# A minibinder against a KTSC domain-containing protein

The target was a KTSC domain-containing protein from Modestobacter.

Target sequence: MLRAAVQSSSIATVGYDEEQQVLEIVFNDGRVYHFLEVPPERVLSLLRAESKGRFLNAEIKPDFDYRAVGRRWG

Starting binder: NKEKKRKARKIAKELREELSEFFKSKGLSDEEIMFLVLLVSLAISIYAQIKLDPNVDKEKFKKAFKKMLKMILKKIEENQ

Structure prediction before any mutation:
């Protein structure tokens, strides 16, 4: 899984497993979520968004199942 | 064509690793590297679909492929 630190008020890192199509979001408070069956085109759009937090809430959360997978500090 | 898909995924994986190291050596941020590597991976997948599936709408995929190449070139030029 590729992971990248991003500039966002709420999101610390964005990760993506291309084969499983799992998008990983680590929030600044350490919460980790996996979004399932996310097509790579949506991930590219997230990476280009002016507000990644707003994009996640408006364009990803409504369309894909997701699960909390724990906490990660770092 | 399972064997052809498996070979394409292996090549794509090897390319992603090489591109990631190349972009890191050029000083790109983790976010820029992730964007470019994913974009290249998607372009390779589209090209493979065009080559391996004669029923694919080739004009639609050619348009998408050209758009992705322009984005990659633009990002590289911005980092010169």
């Amino acid at each position: 899984m590729l992971r990248a630190a991003v500039q966002s008020s709420s999101i610390a890192t964005v990760g993506y497993d291309e084969e499983q199509q799992v998008l990983e979001i680590v929030f600044n408070d350490g919460r980790v979520y996996h979004f399932l069956e996310v097509p790579p085109e949506r991930v590219l759009s997230l990476l280009r968004a002016e507000s990644k937090g707003r994009f996640l809430n408006a364009e990803i959360k409504p369309d894909f199942d997701y699960r909390a997978v724990g906490r990660r500090w770092g | 064509n399972k064997e052809k898909k498996r070979k394409a995924r292996k090549i794509a994986k090897e390319l992603r690793e090489e591109l990631s190291e190349f972009f890191k050596s050029k000083g790109l941020s983790d976010e820029e590297i992730m964007f470019l590597v994913l974009l290249v991976s998607l372009a390779i997948s589209i090209y493979a679909q065009i080559k391996l599936d004669p029923n694919v709408d080739k004009e639609k995929f050619k348009k998408a492929f050209k758009k992705m190449l322009k984005m990659i070139l633009k990002k590289i030029e911005e980092n010169q």

All structures and binding effects below were computed, and would need experiments to confirm them.

## The middle of the binder's second helix

The first candidate carried M34Q. The binder's M34 lay against the target's A4, V14, G15, Y16 and L47. What M34Q did, basically, was leave predicted binding as it was, so the starting design remained the baseline, the best design so far. Q34 kept only A4, and the binder shifted, gaining and losing contacts elsewhere, which may have offset the lost packing.

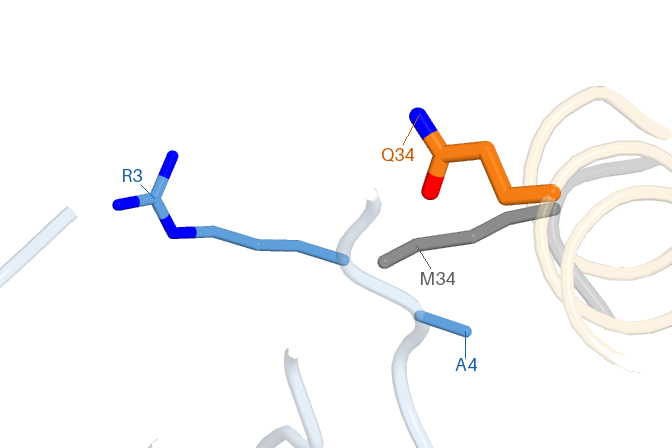
M34Q near target R3 and A4, with the old binder laid onto the new pose (old side chain gray, new orange, target residues blue). Here and below, any dashes link polar atoms that lie close in one sampled model; the text follows the consensus of the predictions, so the two can differ.

Candidate 2 made the substitution L38I, where leucine touched target Y16, V43 and L44. Relative to the baseline, L38I gave a better predicted binder, and it was kept. I38 held those contacts and added target E18 and P40, suggesting that a side chain branching nearer the backbone fitted this largely nonpolar patch better.

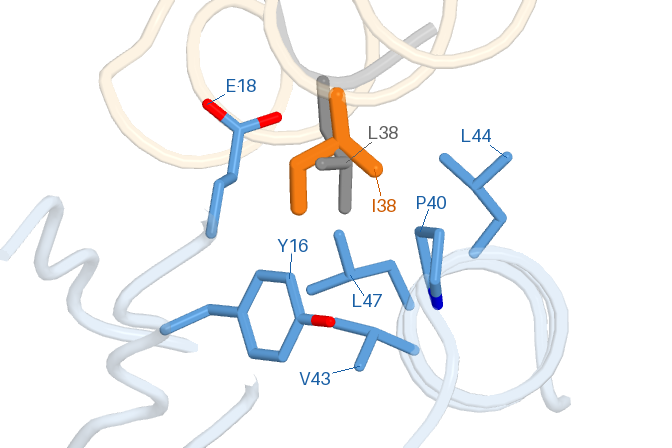
L38I among target Y16, E18, P40, V43, L44 and L47.

Candidate 3 carried F35V. The binder's ring had rested on L44, L47 and R48 of a target helix. Following F35V, computed affinity decreased from the baseline, and F35 stayed. Valine touched L44 and L47 but was probably too short to reach R48.

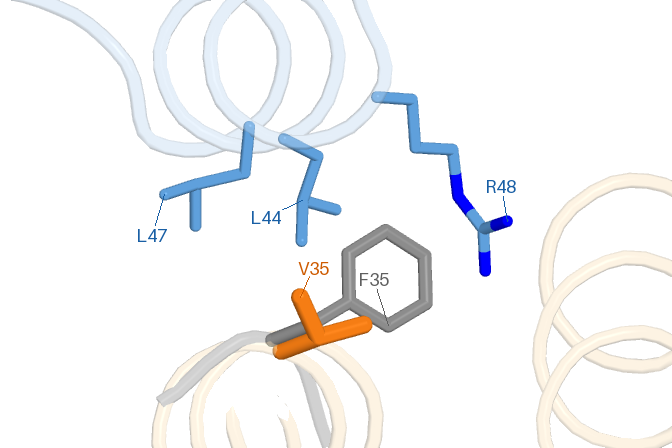
F35V beside target L44, L47 and R48.

Candidate 4 combined D30M, V37L and L42Y, at second-helix positions that touched target A4, L2 and E41, respectively. The predicted outcome was a loss of binding, and none was kept. M30 still met A4 and Y42 added target P40, but L37 only grazed L2 and E18. Looser packing there may have mattered, though no substitution was tested alone.

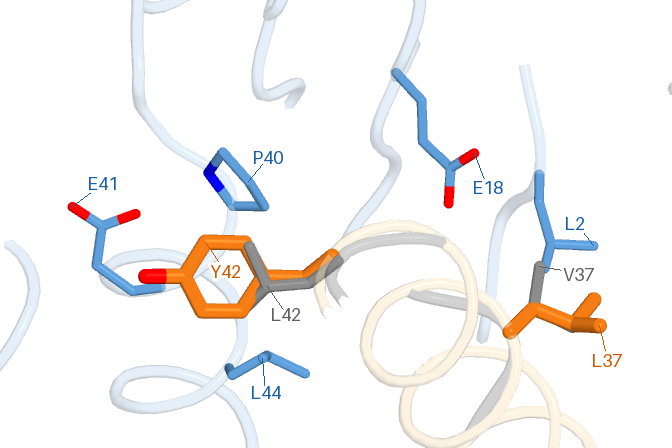
L42Y and V37L with target L2, E18, P40, E41 and L44.

Candidate 5 brought together S20A, E32D and F35W. S20, in the binder's first helix, grazed target L2; E32 had no stable partner; F35 lay on target L44, L47 and R48. With these substitutions, modelled binding came out stronger than for the baseline, and all were carried forward. The contacts were unchanged and did not explain the gain. Tryptophan's broader ring or alanine's preference for helices might have contributed.

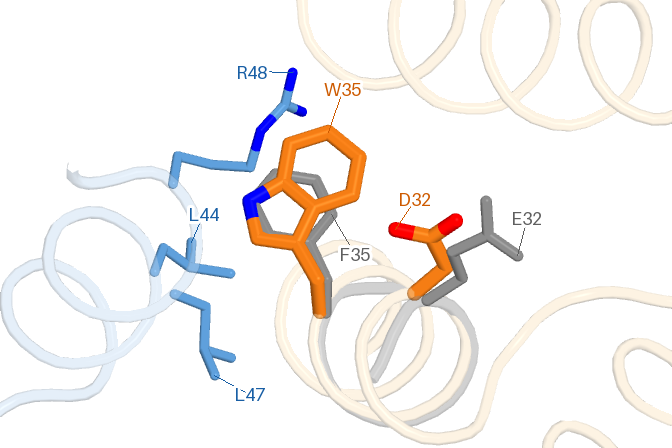
F35W and E32D near target L44, L47 and R48.

Candidate 6 paired M34V with W35I. M34 touched target A4, V14, G15, Y16 and L47, while W35 covered L44, L47 and R48. When both were introduced, the verdict for predicted binding was impairment, and the baseline stood. V34 touched L2 and L47, binder A20 settled against L2, and I35 lost R48. That loss echoed F35V, although either substitution could have been responsible here.

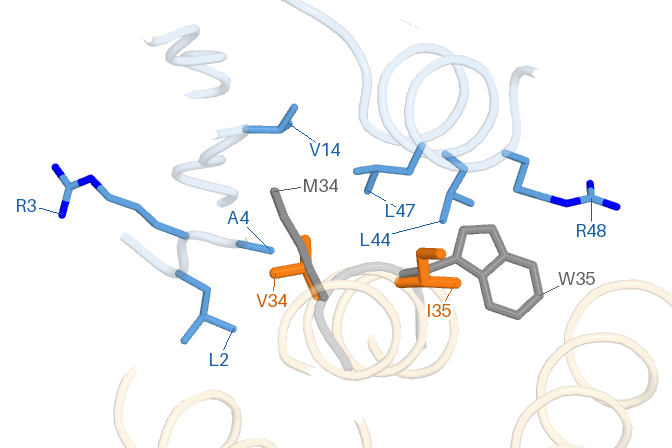
M34V and W35I with target L2, R3, A4, V14, L44, L47 and R48.

## The second helix and its neighbors

Candidate 7 carried E31W and K75Q. Binder E31 touched target V6 and formed a salt bridge with K52; K75, in the binder's third helix, sat near the similarly charged target R48. What the pair did was sharply reduce predicted binding, and it was dropped. No reliable bound arrangement emerged. Trading a salt bridge for a bulky ring plausibly outweighed any relief of repulsion.

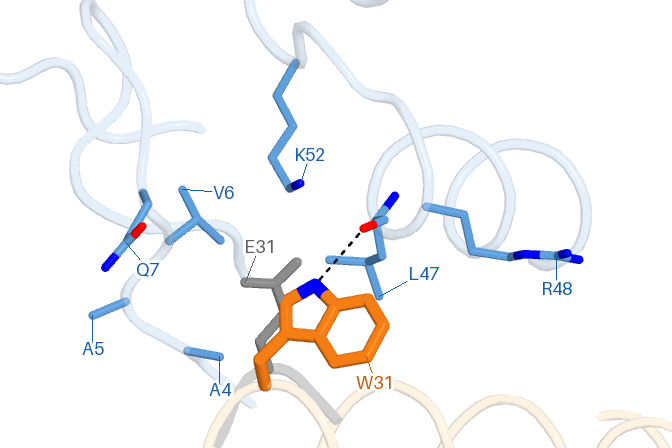
E31W near target residues including V6, Q7 and K52.

Candidate 8 tested M34V alone, replacing the methionine that met target A4, V14, G15, Y16 and L47. Relative to the baseline, M34V made an equivalent binder in the prediction, so M34 stayed. V34 touched target L2 and R3. Elsewhere, binder A20 met L2, and binder R16 and D32 formed salt bridges with target E19 and R48, respectively, perhaps compensating. This pointed to W35I as the likely liability in candidate 6.

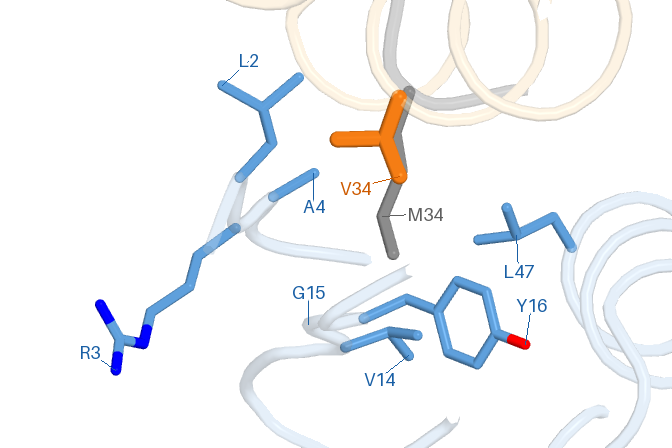
M34V among target L2, R3, A4, V14, G15, Y16 and L47.

Candidate 9 introduced I38R, where isoleucine nestled among target Y16, E18, P40, V43 and L44. Following I38R, predicted affinity fell far below the baseline, and I38 was retained. The binder could not be placed with confidence. A long, charged side chain probably could not fit this mostly nonpolar site, even with the acidic E18 nearby.

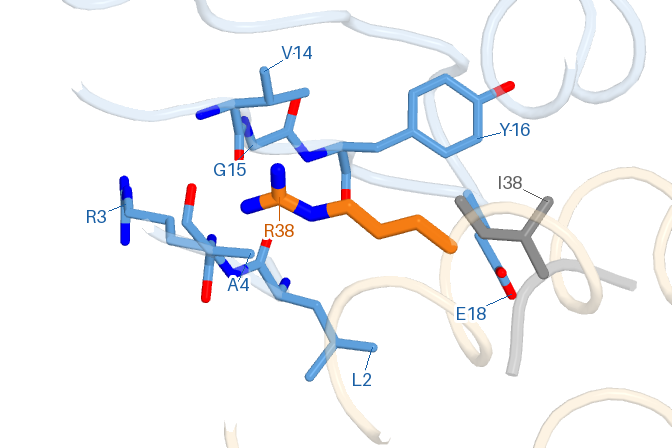
I38R laid onto the earlier design's pose, near target residues including L2, Y16 and E18.

Candidate 10 carried F65L, at a third-helix position without lasting target contact. The computed outcome was no real change in binding, and F65 stayed. Leucine found no stable partner either, consistent with a position outside the interface.

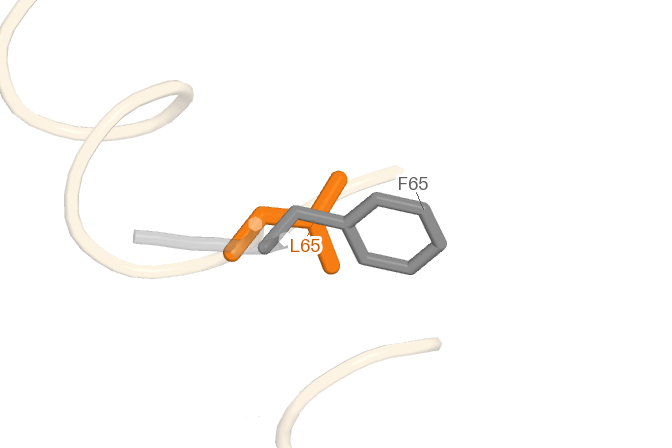
F65L, with no target residue close enough to be drawn.

Candidate 11 combined R16H, W35M and L39Y. R16, in the binder's first helix, formed a salt bridge with target E18; W35 covered target L44, L47 and R48; L39 touched L44. With these substitutions, predicted binding came out far weaker than for the baseline, and they were discarded. No dependable complex was modelled. The lost charge pair, the lost ring or crowding at L44 could each have contributed.

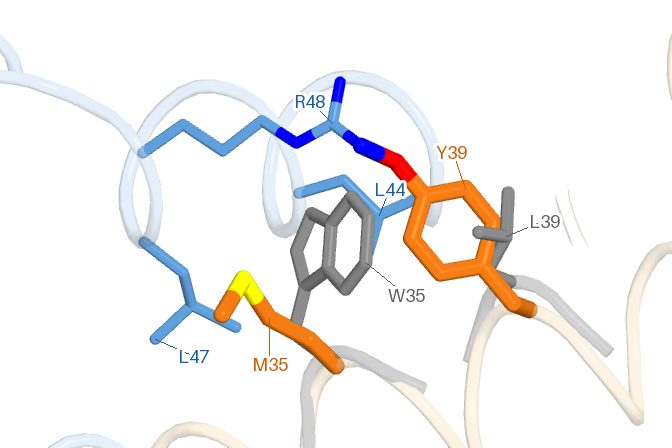
W35M and L39Y beside target L44, L47 and R48.

Candidate 12 joined W35L, at the position covering target L44, L47 and R48, with V37Y, where valine touched target L2. Once both were introduced, the computed verdict for binding was severe impairment, and neither was kept. The binder's placement became uncertain. Leucine may have covered the target helix poorly, or tyrosine may have been too large beside L2.

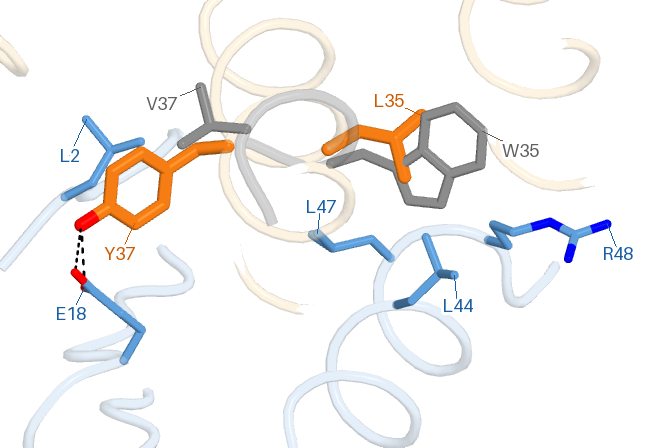
W35L and V37Y with target L2, E18, L44, L47 and R48.

## Charged residues and the adjoining nonpolar face

Candidate 13 carried R9K and R16F in the first helix and E31D in the second. The original residues formed salt bridges with target E19, E18 and K52, respectively, and E31 also touched V6. What this set did was greatly reduce expected binding, leaving the baseline in place. No convincing binding mode was found. Phenylalanine removed a charge, while lysine and aspartate kept theirs with less reach, so each bridge may have suffered.

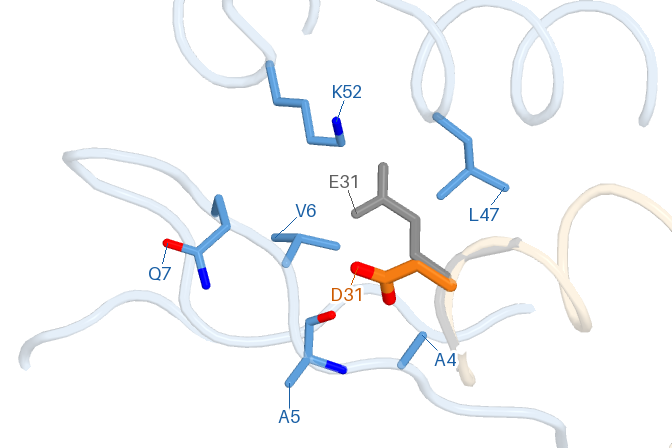
E31D laid onto the earlier design's pose, near target residues including V6 and K52.

Candidate 14 paired W35F with L36F. W35 lay on target L44, L47 and R48, whereas its neighbor L36 had no persistent contact. Relative to the baseline, the pair made a better predicted binder and was adopted. F35 preserved the contacts, F36 brushed R48, and binder D32 gained a salt bridge with R48. The rings may have helped position that arginine, but their contributions were not separated.

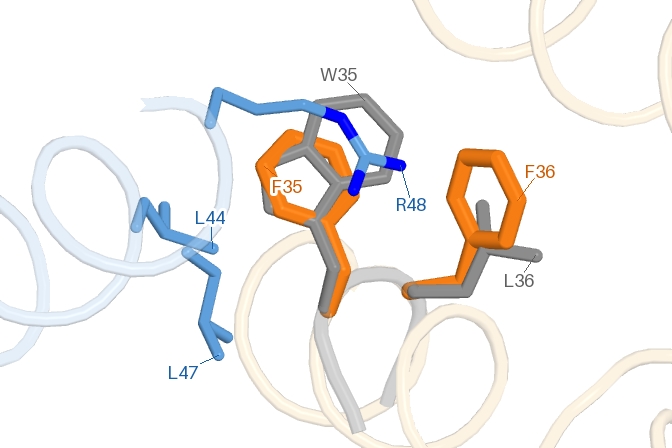
W35F and L36F beside target L44, L47 and R48.

Candidate 15 combined E31I, M34E and I38H. In this baseline, E31 met target V6 and K52; M34 met L2, R3, V14, G15 and L47; I38 met Y16, E18, P40 and L44. Following these substitutions, modelled affinity decreased steeply, and the baseline held. The complex was too uncertain to assign contacts. Removing a salt bridge while putting polar groups into packed positions was a likely cause.

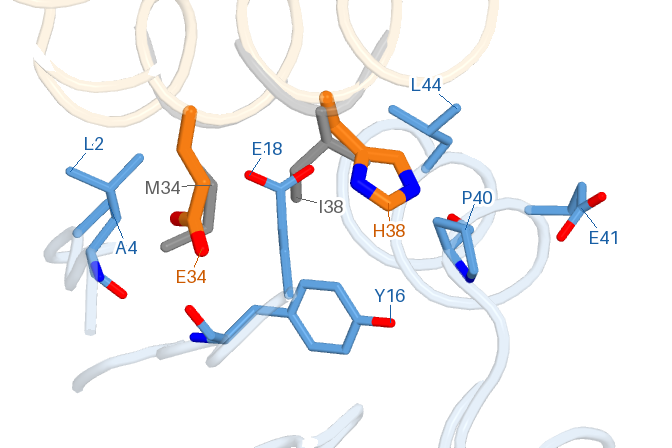
I38H and M34E laid onto the earlier design's pose, near target residues including L2, Y16, P40 and L44.

Candidate 16 carried D32M and L42Q. Binder D32 paired with target R48, and L42 rested on target E41. The predicted outcome was a large loss of binding, and both were rejected. M32 had no stable contact, and Q42 touched target P40 instead of E41. The missing salt bridge, the more polar residue at 42, or both could have been responsible.

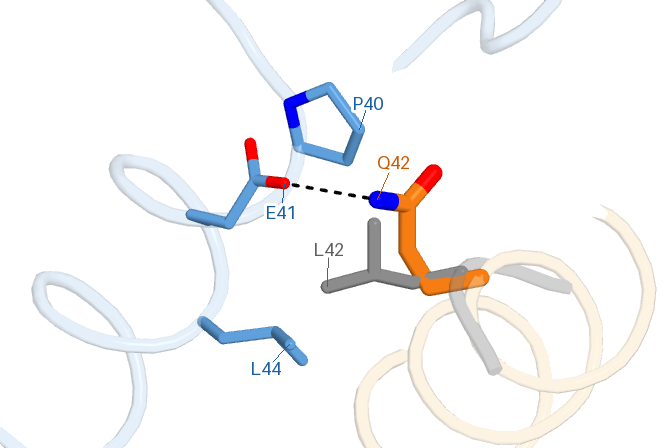
L42Q near target P40, E41 and L44.

## The whole interface

Candidate 14 was the best design, with far stronger predicted binding than the start. It carried S20A, E32D, L36F and L38I, with position 35 back at phenylalanine.

Final binder: NKEKKRKARKIAKELREELAEFFKSKGLSDEDIMFFVILVSLAISIYAQIKLDPNVDKEKFKKAFKKMLKMILKKIEENQ

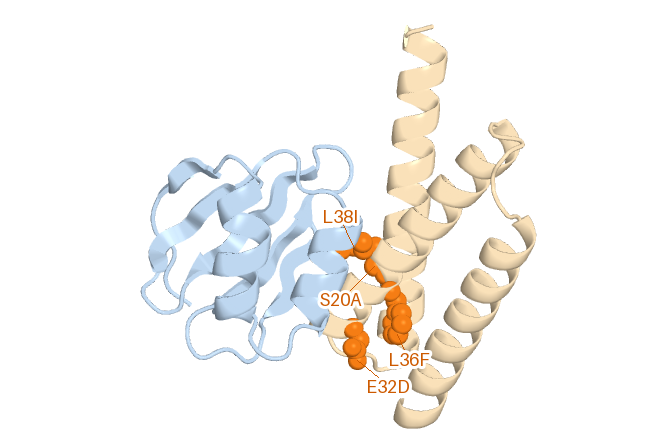
The final complex, with the target pale blue, the binder pale orange and side chains that differ from the start as orange spheres.

The predictions favored a nonpolar helical face bordered by complementary charges. At binder position 38, isoleucine suited the patch around target Y16, P40 and L44 better than leucine, and far better than arginine. Position 35 favored an aromatic ring spanning target L44, L47 and R48; every candidate without one fared worse. Position 34 was more forgiving, accepting glutamine or valine.

Around this core, the favored design paired binder R9, R16, E31 and D32 with target E19, E18, K52 and R48, respectively, and kept aliphatic side chains at 37, 39 and 42. These preferences were less certain, since the positions changed only in combinations. Overall, the predictions argued against charge at 38, losing the ring at 35, enlarging 37 or disrupting the surrounding salt bridges.